Designing a helical minibinder against a bacterial putative zinc-finger protein

The chemical problem at this site was how to cover a helical surface of mixed character. The target, a bacterial putative zinc-finger domain-containing protein, presented leucine, isoleucine and tyrosine side chains interspersed with serine and threonine hydroxyls, and charged groups at either end. Covering such a surface means excluding water from its greasy parts while finding partners for the polar groups buried along with them. All structures and binding effects described here were computed rather than measured, and could be mistaken.

The target sequence was: MTCRELIDFIADYLVGELGESERSEFERHLILCPSCRAYLASYRQTLELLADDAVIEDVPEELVQAILKVRR

The starting binder, of 93 residues, was: NHSPAAIAAARKAKSALLKIILYILKDASKIIDFLKEENGGDKEKAKKDVREIFSVLEKSARKIGKILGDKKMEEKILNILRIQKDQMLAMIN

This is the structural model for those sequences.
């Protein structure tokens, strides 16, 4: 499993939706890769910070574009 | 001291920022592919775009932290952004 593949699977890993083979590869990669361990920890921390807020929604692509436009 | 309206707006901005951070964390590879495509495969221009995106997010985090008076939350968000930025820059290489 590459770092890119780990990031693509991170949400499914955390909710237990990975198949057994993918989960084993994911966990093996975490043993070998400090940057991916840090990335997973940052994902968990982001979820904790969001849990302190009352709003639970997916962020739409248009909101991402709106933030980029604030700079202009 | 900030007004109640400014504090309420900053709390909404915090929620929006965290949702954007979560979106980027979940879809980093797709965002990188998009930025490379927008730049005709130019890795250095894609890296510049990544740095610019995170500069905006970092400025937002600092402003929110100042208005809410929450330095610990501000530092946590800035650390998340740094880790995320570093990983995305590494994926472009």
């Amino acid at each position: 499993m590459t770092c890119r593949e780990l990031i693509d699977f991170i949400a499914d890993y955390l909710v237990g939706e990975l198949g057994e083979s993918e989960r084993s590869e994911f966990e093996r990669h975490l043993i070998l890769c400090p940057s991916c361990r840090a990335y997973l920890a940052s994902y968990r921390q982001t979820l904790e910070l969001l849990a302190d807020d009352a709003v639970i929604e997916d962020v739409p692509e248009e909101l991402v574009q709106a933030i980029l436009k604030v700079r202009r | 001291n900030h007004s109640p309206a400014a504090i309420a707006a900053a709390r909404k901005a915090k929620s929006a920022l965290l949702k954007i951070i979560l979106y980027i964390l979940k879809d980093a590879s797709k965002i990188i592919d998009f930025l490379k495509e927008e730049n005709g495969g130019d890795k250095e221009k894609a890296k510049k775009d990544v740095r610019e995106i995170f500069s905006v997010l970092e400025k937002s985090a600092r402003k929110i932290g100042k208005i809410l008076g929450d330095k610990k939350m501000e530092e946590k968000i800035l650390n998340i952004l740094r880790i995320q930025k570093d990983q995305m820059l590494a994926m472009i290489n």

The binder met the target with its first and third helices. The first ran from a salt bridge between its Lys14 and target Asp53, across the target's Leu50, Tyr43 and Tyr39, to another between its Asp33 and target Arg4. The third lay alongside, reaching from target Leu49 to Ile7. Each round applied its swaps to the best design so far and was judged against that design.

Round 1. Leu18, on the binder's first helix, rested against target Leu49 and Leu50. Consider Leu18Phe, which was predicted to worsen binding. The variant could not be placed on the target with confidence, so there were no new contacts to read. A rigid aromatic ring may have fitted less well than leucine among these aliphatic side chains, but that was only an inference. Leucine stayed.

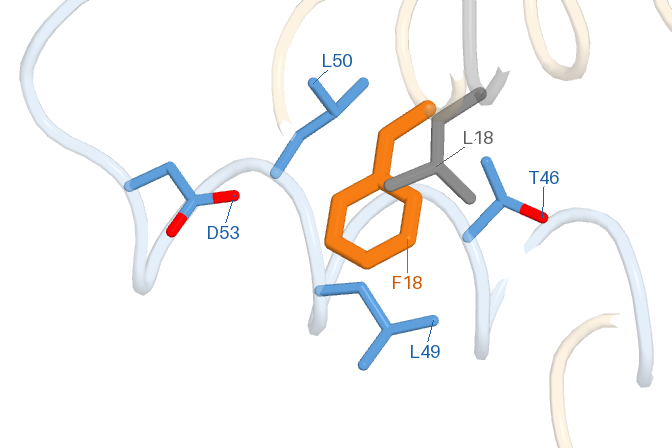
Leu18Phe beside target Thr46, Leu49, Leu50 and Asp53, with the old side chain gray, the new one orange and the target's residues blue. Each close-up shows one of several predicted models, with close polar atoms joined by dashes; the discussion ignores those that don't recur across predictions.

Round 2. Ile53Leu changed a second-helix residue with no steady target contact, and Ile83Val shortened a third-helix residue lying against target Ala38 and Ser42. Under these swaps, the predicted affinity hardly moved. Leu53 grazed target Ile67, while Val83 kept Ala38 but no longer reached Ser42. That contact apparently mattered little, and neither swap was kept.

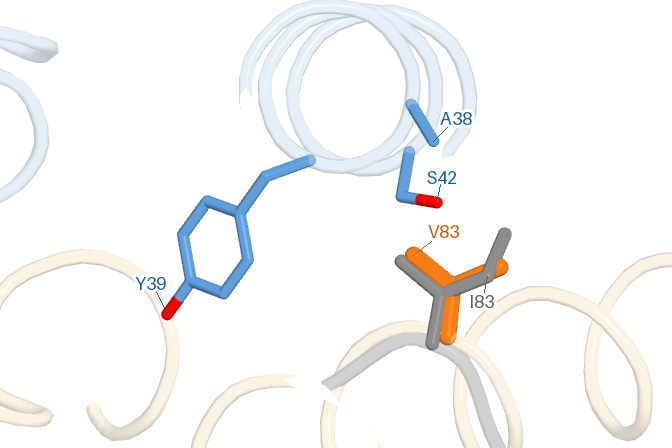
Ile83Val with target Ala38, Tyr39 and Ser42.

Round 3. Leu25, in the middle of the first helix, lay against target Tyr39 and Tyr43 and made a backbone hydrogen bond to Tyr39. The binder was altered by Leu25Gln, and its modelled grip was thereby tightened. Gln25 kept the backbone bond and the Tyr43 contact, and added hydrogen bonds to the backbone of target Ser42 and to Thr46. Binder Gln84 also gained a bond to Tyr39, although Ile83 lost target Ala38 and Met91 lost Arg4. The glutamine amide, which can both donate and accept hydrogen bonds, probably satisfied polar groups that leucine could only cover. The swap was carried forward.

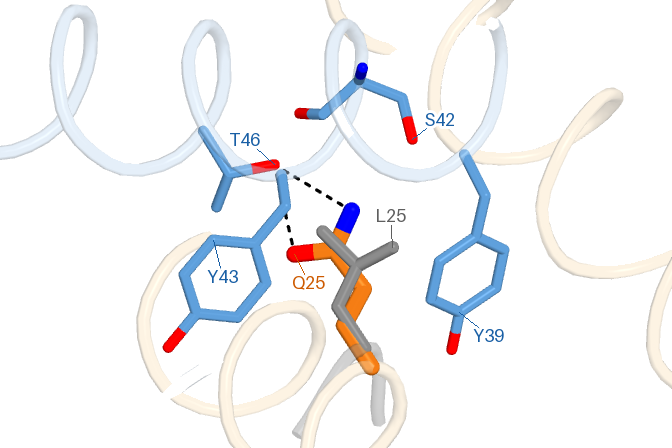
Leu25Gln among target Tyr39, Ser42, Tyr43 and Thr46.

Round 4. Arg11Lys changed a first-helix residue that only brushed target Asp53, and Gln25Leu replaced the amide bonded to Ser42 and Thr46. This form of the binder was predicted to grip the target less tightly. Lys11 made no steady contact, and Leu25 returned to the two tyrosines without the bonds to Ser42 and Thr46. The bond from binder Gln84 to Tyr39 went too. Since round 3 had isolated position 25, losing the glutamine was the likelier cause. Both swaps were dropped.

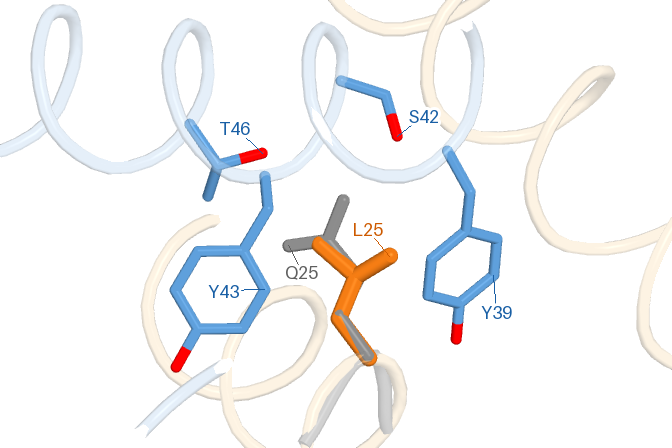
Gln25Leu with target Tyr39, Ser42, Tyr43 and Thr46, the old binder laid onto the new pose.

Round 5. Lys19Asp and Leu22Phe both fell on the first helix, where Lys19 skimmed target Leu50 and Leu22 nestled among Tyr43, Thr46, Leu47 and Leu50. The model suggested that the pair hindered recognition of the target. Each new residue touched the same partners as the old, but binder Ile21 lost Thr46 and Lys26 lost Ala11, while Gln25 settled against Thr46. The bulkier ring may have displaced its neighbors, or aspartate may have been unwelcome near the target's acidic loop. The two effects could not be separated, and neither swap was kept.

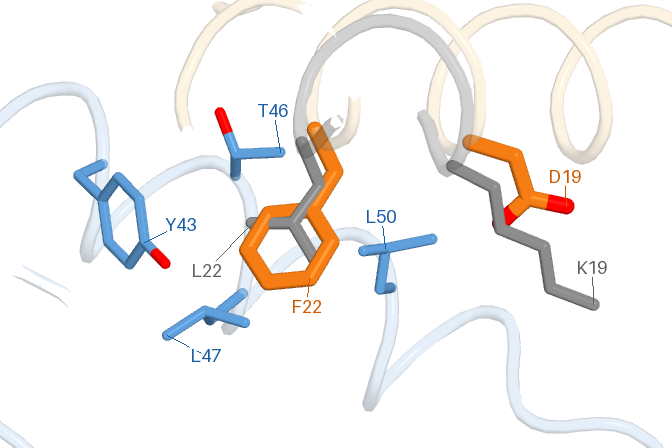
Leu22Phe and Lys19Asp with target Tyr43, Thr46, Leu47 and Leu50.

Round 6. Lys63Glu reversed a charge on the second helix, at a position with no steady target contact. As far as predicted binding went, the swap was beneficial. Glu63 made no steady contact either, and the only gain was binder Lys19 resting more firmly on target Leu50. The contacts did not really explain the result, though an indirect effect on this lysine-rich binder's own helices was conceivable. Glu63 was carried forward.

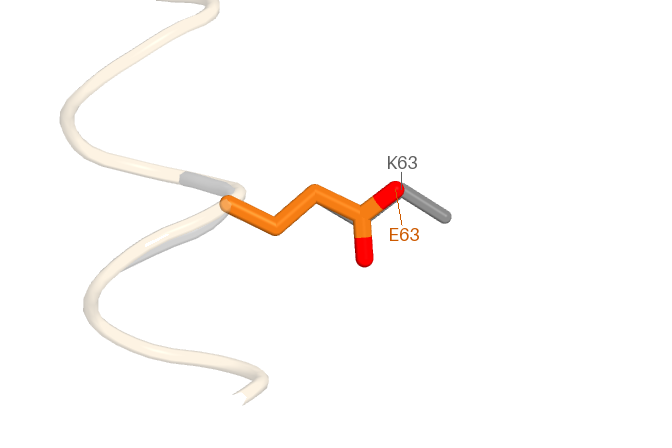
Lys63Glu, the old binder laid onto the new pose, with no target residue close enough to be drawn.

Round 7. On the first helix, Lys12 had no steady partner, and Leu22 now sat against target Tyr43, Thr46 and Leu47. Consider Lys12Arg with Leu22Met, which together tended to leave predicted binding alone. Arg12 found no partner, Met22 kept Tyr43 and Leu47 while trading Thr46 for Leu50, and binder Lys19 slipped from Leu50. A flexible hydrophobic chain of about leucine's size seemed able to fill this space. The best design so far was unchanged.

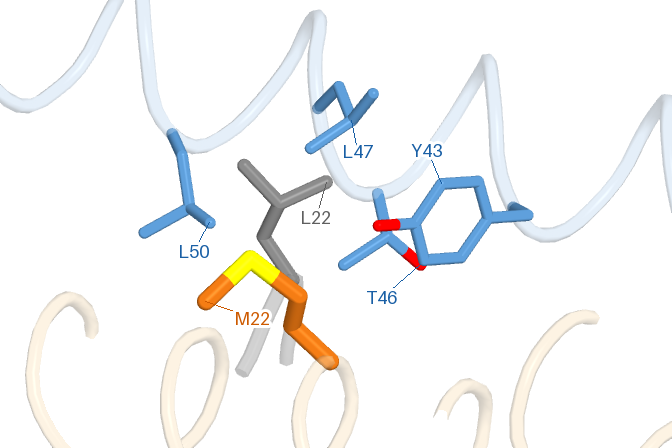
Leu22Met among target Tyr43, Thr46, Leu47 and Leu50.

Round 8. Arg11Trp and Ala16Val changed two first-helix positions, of which Arg11 had a glancing contact with target Asp53 and Ala16 nothing steady. Under these swaps, the computed affinity stayed about where it was. Trp11 lay against Asp53 and Val16 grazed target Leu63, while binder Leu22 regained Leu50 and Ile80 lost Thr46. Extra hydrophobic bulk beside a charged loop probably had little to offer, and neither swap was adopted.

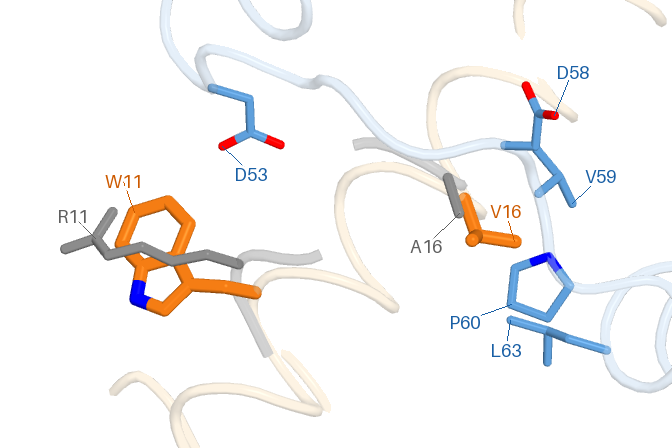
Arg11Trp and Ala16Val with target Asp53, Asp58, Val59, Pro60 and Leu63.

Round 9. Lys12 again had no steady partner, and Ile24, also on the first helix, only skimmed target Tyr39. The binder was altered by Lys12Arg and Ile24Leu, and its predicted grip was kept much as it was. Arg12 remained unengaged, Leu24 skimmed Tyr39 in turn, and binder Ile80 lost Thr46. These conservative changes at marginal positions presumably gave the target nearly the same surface. Neither was kept.

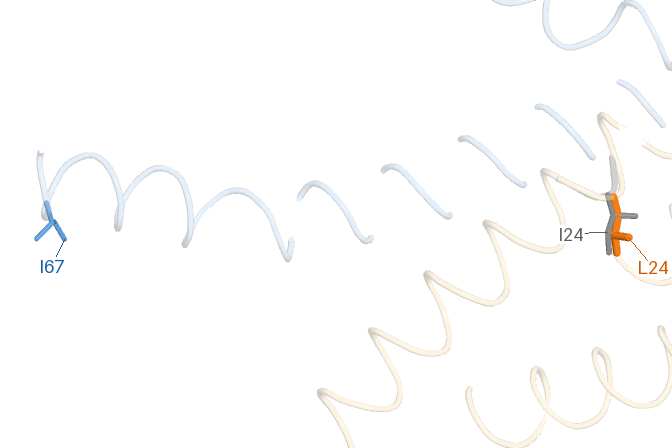
Ile24Leu with target Ile67.

Round 10. Gln84Leu and Met91Leu both fell on the third helix, where Gln84 lay against target Tyr39 and hydrogen-bonded to it, and Met91 touched Ile7. This form of the binder was predicted to grip the target more tightly. Leu84 stayed on Tyr39 without the bond, and Leu91 reached Cys3 and Arg4 as well as Ile7. Binder Ile83 recovered Ala38, while Lys19 lost Leu50. Nonpolar cover for the tyrosine ring and a snugger fit at the helix end were both plausible reasons, but neither swap was tested alone. Both were carried forward.

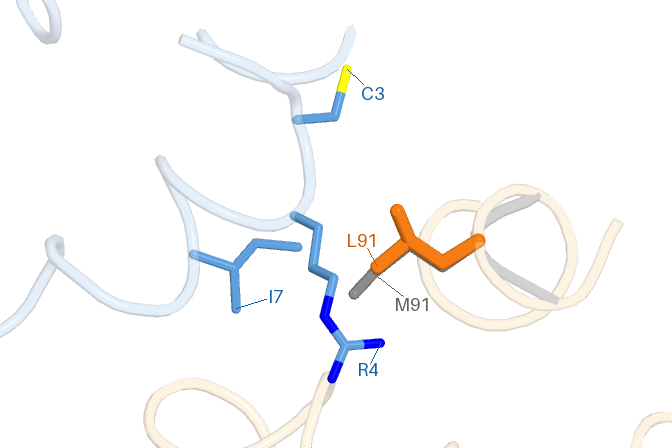
Met91Leu with target Cys3, Arg4 and Ile7, the old binder laid onto the new pose.

Round 11. Asp27Glu lengthened a first-helix residue with no steady target contact. Gln87Met replaced a third-helix amide that lay against target Ile7 and Tyr39 and hydrogen-bonded to Ser35. The model suggested that the pair enhanced recognition of the target. Glu27 stayed uninvolved, while Met87 gave up the bond but fitted against Ile7, Ser35, Cys36 and Tyr39. A pliable thioether plausibly suited this largely nonpolar hollow, although glutamate's greater liking for helices could also have contributed. Both swaps were kept.

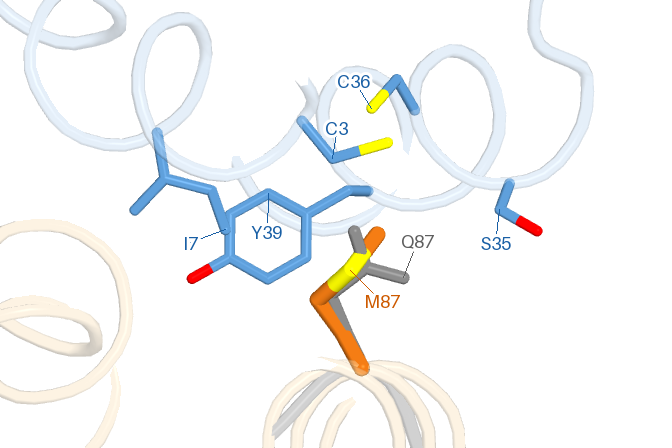
Gln87Met with target Cys3, Ile7, Ser35, Cys36 and Tyr39, the old binder laid onto the new pose.

Round 12. Val56Ile enlarged a second-helix residue that made no steady contact with the target. As far as predicted binding went, it was neutral. Ile56 made none either, so the added carbon presumably changed nothing the target could feel. Valine was retained.

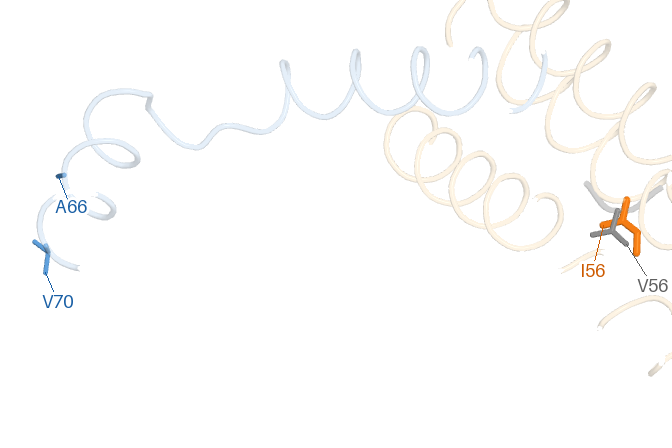
Val56Ile with target Ala66 and Val70.

Round 13. Ile53, on the second helix, had no steady partner, and Leu84, on the third, covered target Tyr39. Consider Ile53Tyr with Leu84Met, which left modelled binding about the same. Tyr53 leaned on target Arg71, Met84 only grazed Tyr39, and binder Gln25 moved against that ring. A peripheral gain may have offset a central loss, or both may have been minor. Neither swap was carried on.

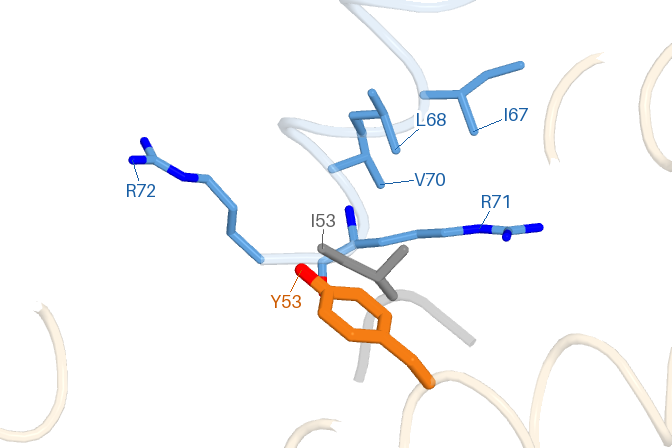
Ile53Tyr with target Ile67, Leu68, Val70, Arg71 and Arg72.

Round 14. Asp33Met replaced the first-helix carboxylate that formed a salt bridge with target Arg4, and Lys76Arg changed a third-helix residue lying along Gln45 and Leu49. Under these swaps, the predicted affinity moved downward. Met33 had no steady contact, and Arg76 only brushed Leu49. Methionine could not answer the arginine's charge, and the broad guanidinium group may have fitted less well than lysine. Either loss could have been responsible, and both swaps were dropped.

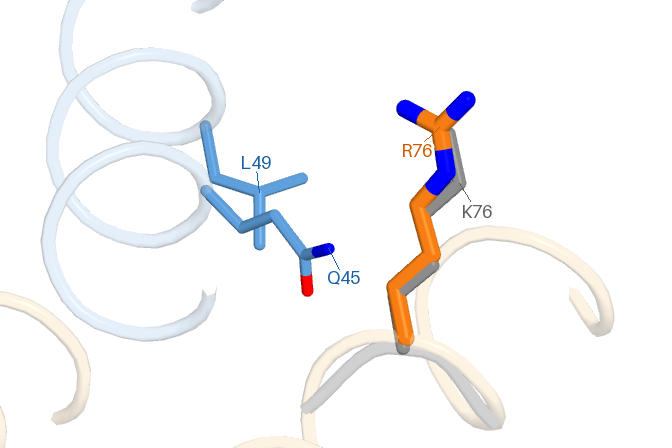
Lys76Arg with target Gln45 and Leu49.

Round 15. Leu57, on the second helix, had no steady contact with the target. The binder was altered by Leu57Val, and its computed grip was left essentially as it was. Val57 was likewise unengaged, which fitted a position contributing little to the interface. Leucine stayed.

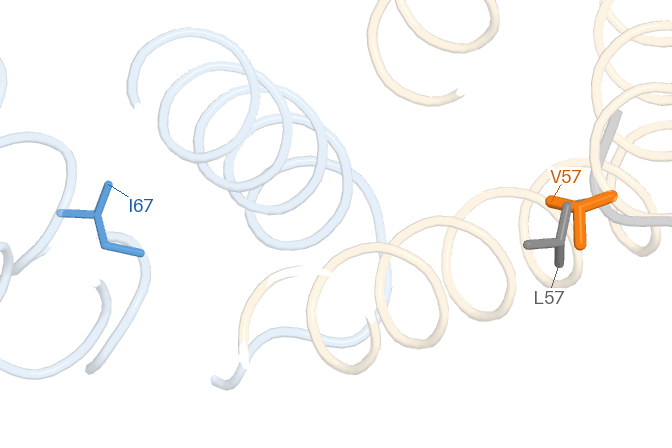
Leu57Val with target Ile67.

Round 16. Lys12Ser and Ser29Gly shortened two first-helix residues. Lys12 now brushed target Glu57, while Ser29 lay against Arg4 and hydrogen-bonded to Asp8. This form of the binder was predicted to grip the target about as tightly. Ser12 had no steady contact, and Gly29 lost the Asp8 bond but made a backbone bond to Arg4. Binder Leu91, whose contacts varied between models, picked up Cys3 and Ile7 again. One polar contact may have stood in for another, and neither swap was kept.

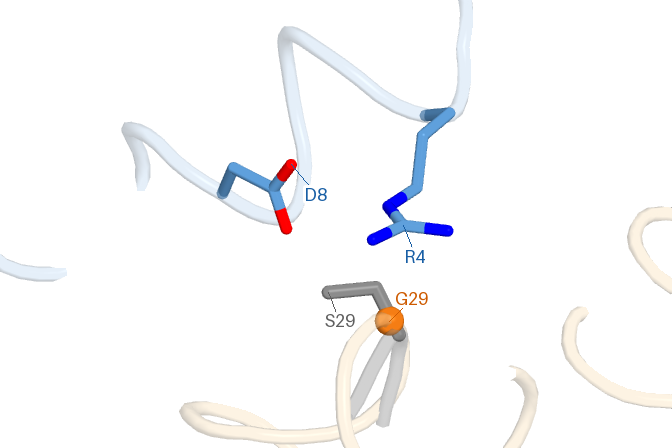
Ser29Gly with target Arg4 and Asp8.

The best design overall was the one from round 11, carrying Leu25Gln, Asp27Glu, Lys63Glu, Gln84Leu, Gln87Met and Met91Leu. It was predicted to bind far better than the start, with a confidently modelled interface.

Its sequence was: NHSPAAIAAARKAKSALLKIILYIQKEASKIIDFLKEENGGDKEKAKKDVREIFSVLEKSAREIGKILGDKKMEEKILNILRILKDMMLALIN

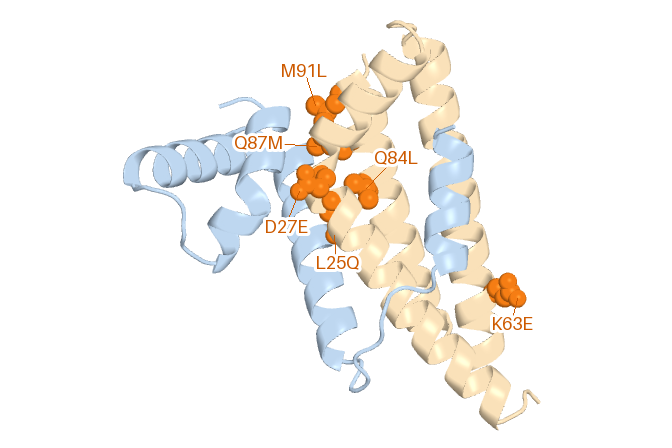
The whole final complex, with the target pale blue, the binder pale orange and the side chains that differ from the start as orange spheres.

For this target, the predictions favored a mostly hydrophobic binder face with polar groups placed where they had partners. On the first helix, that meant leucines at 18 and 22 over the target's Tyr43, Leu47, Leu49 and Leu50, with methionine tolerated at 22. The clearest preference was for glutamine at 25, bonding to target Ser42 and Thr46. On the third helix, the favored designs had isoleucines at 80 and 83 beside target Ser42, and nonpolar Leu84, Met87 and Leu91 across the patch formed by Tyr39, Cys36, Ile7 and Arg4. At the edges, they kept Asp33 opposite target Arg4 and Lys76 along Gln45 and Leu49.

The predictions argued against phenylalanine at 18 and leucine at 25. Less certainly, since these came in pairs, they argued against phenylalanine at 22 with aspartate at 19, and against losing Asp33 along with Lys76. Glu63 was favored for no evident reason, while hydrophobic swaps on the second helix and added bulk beside the target's acidic loop brought no predicted gain.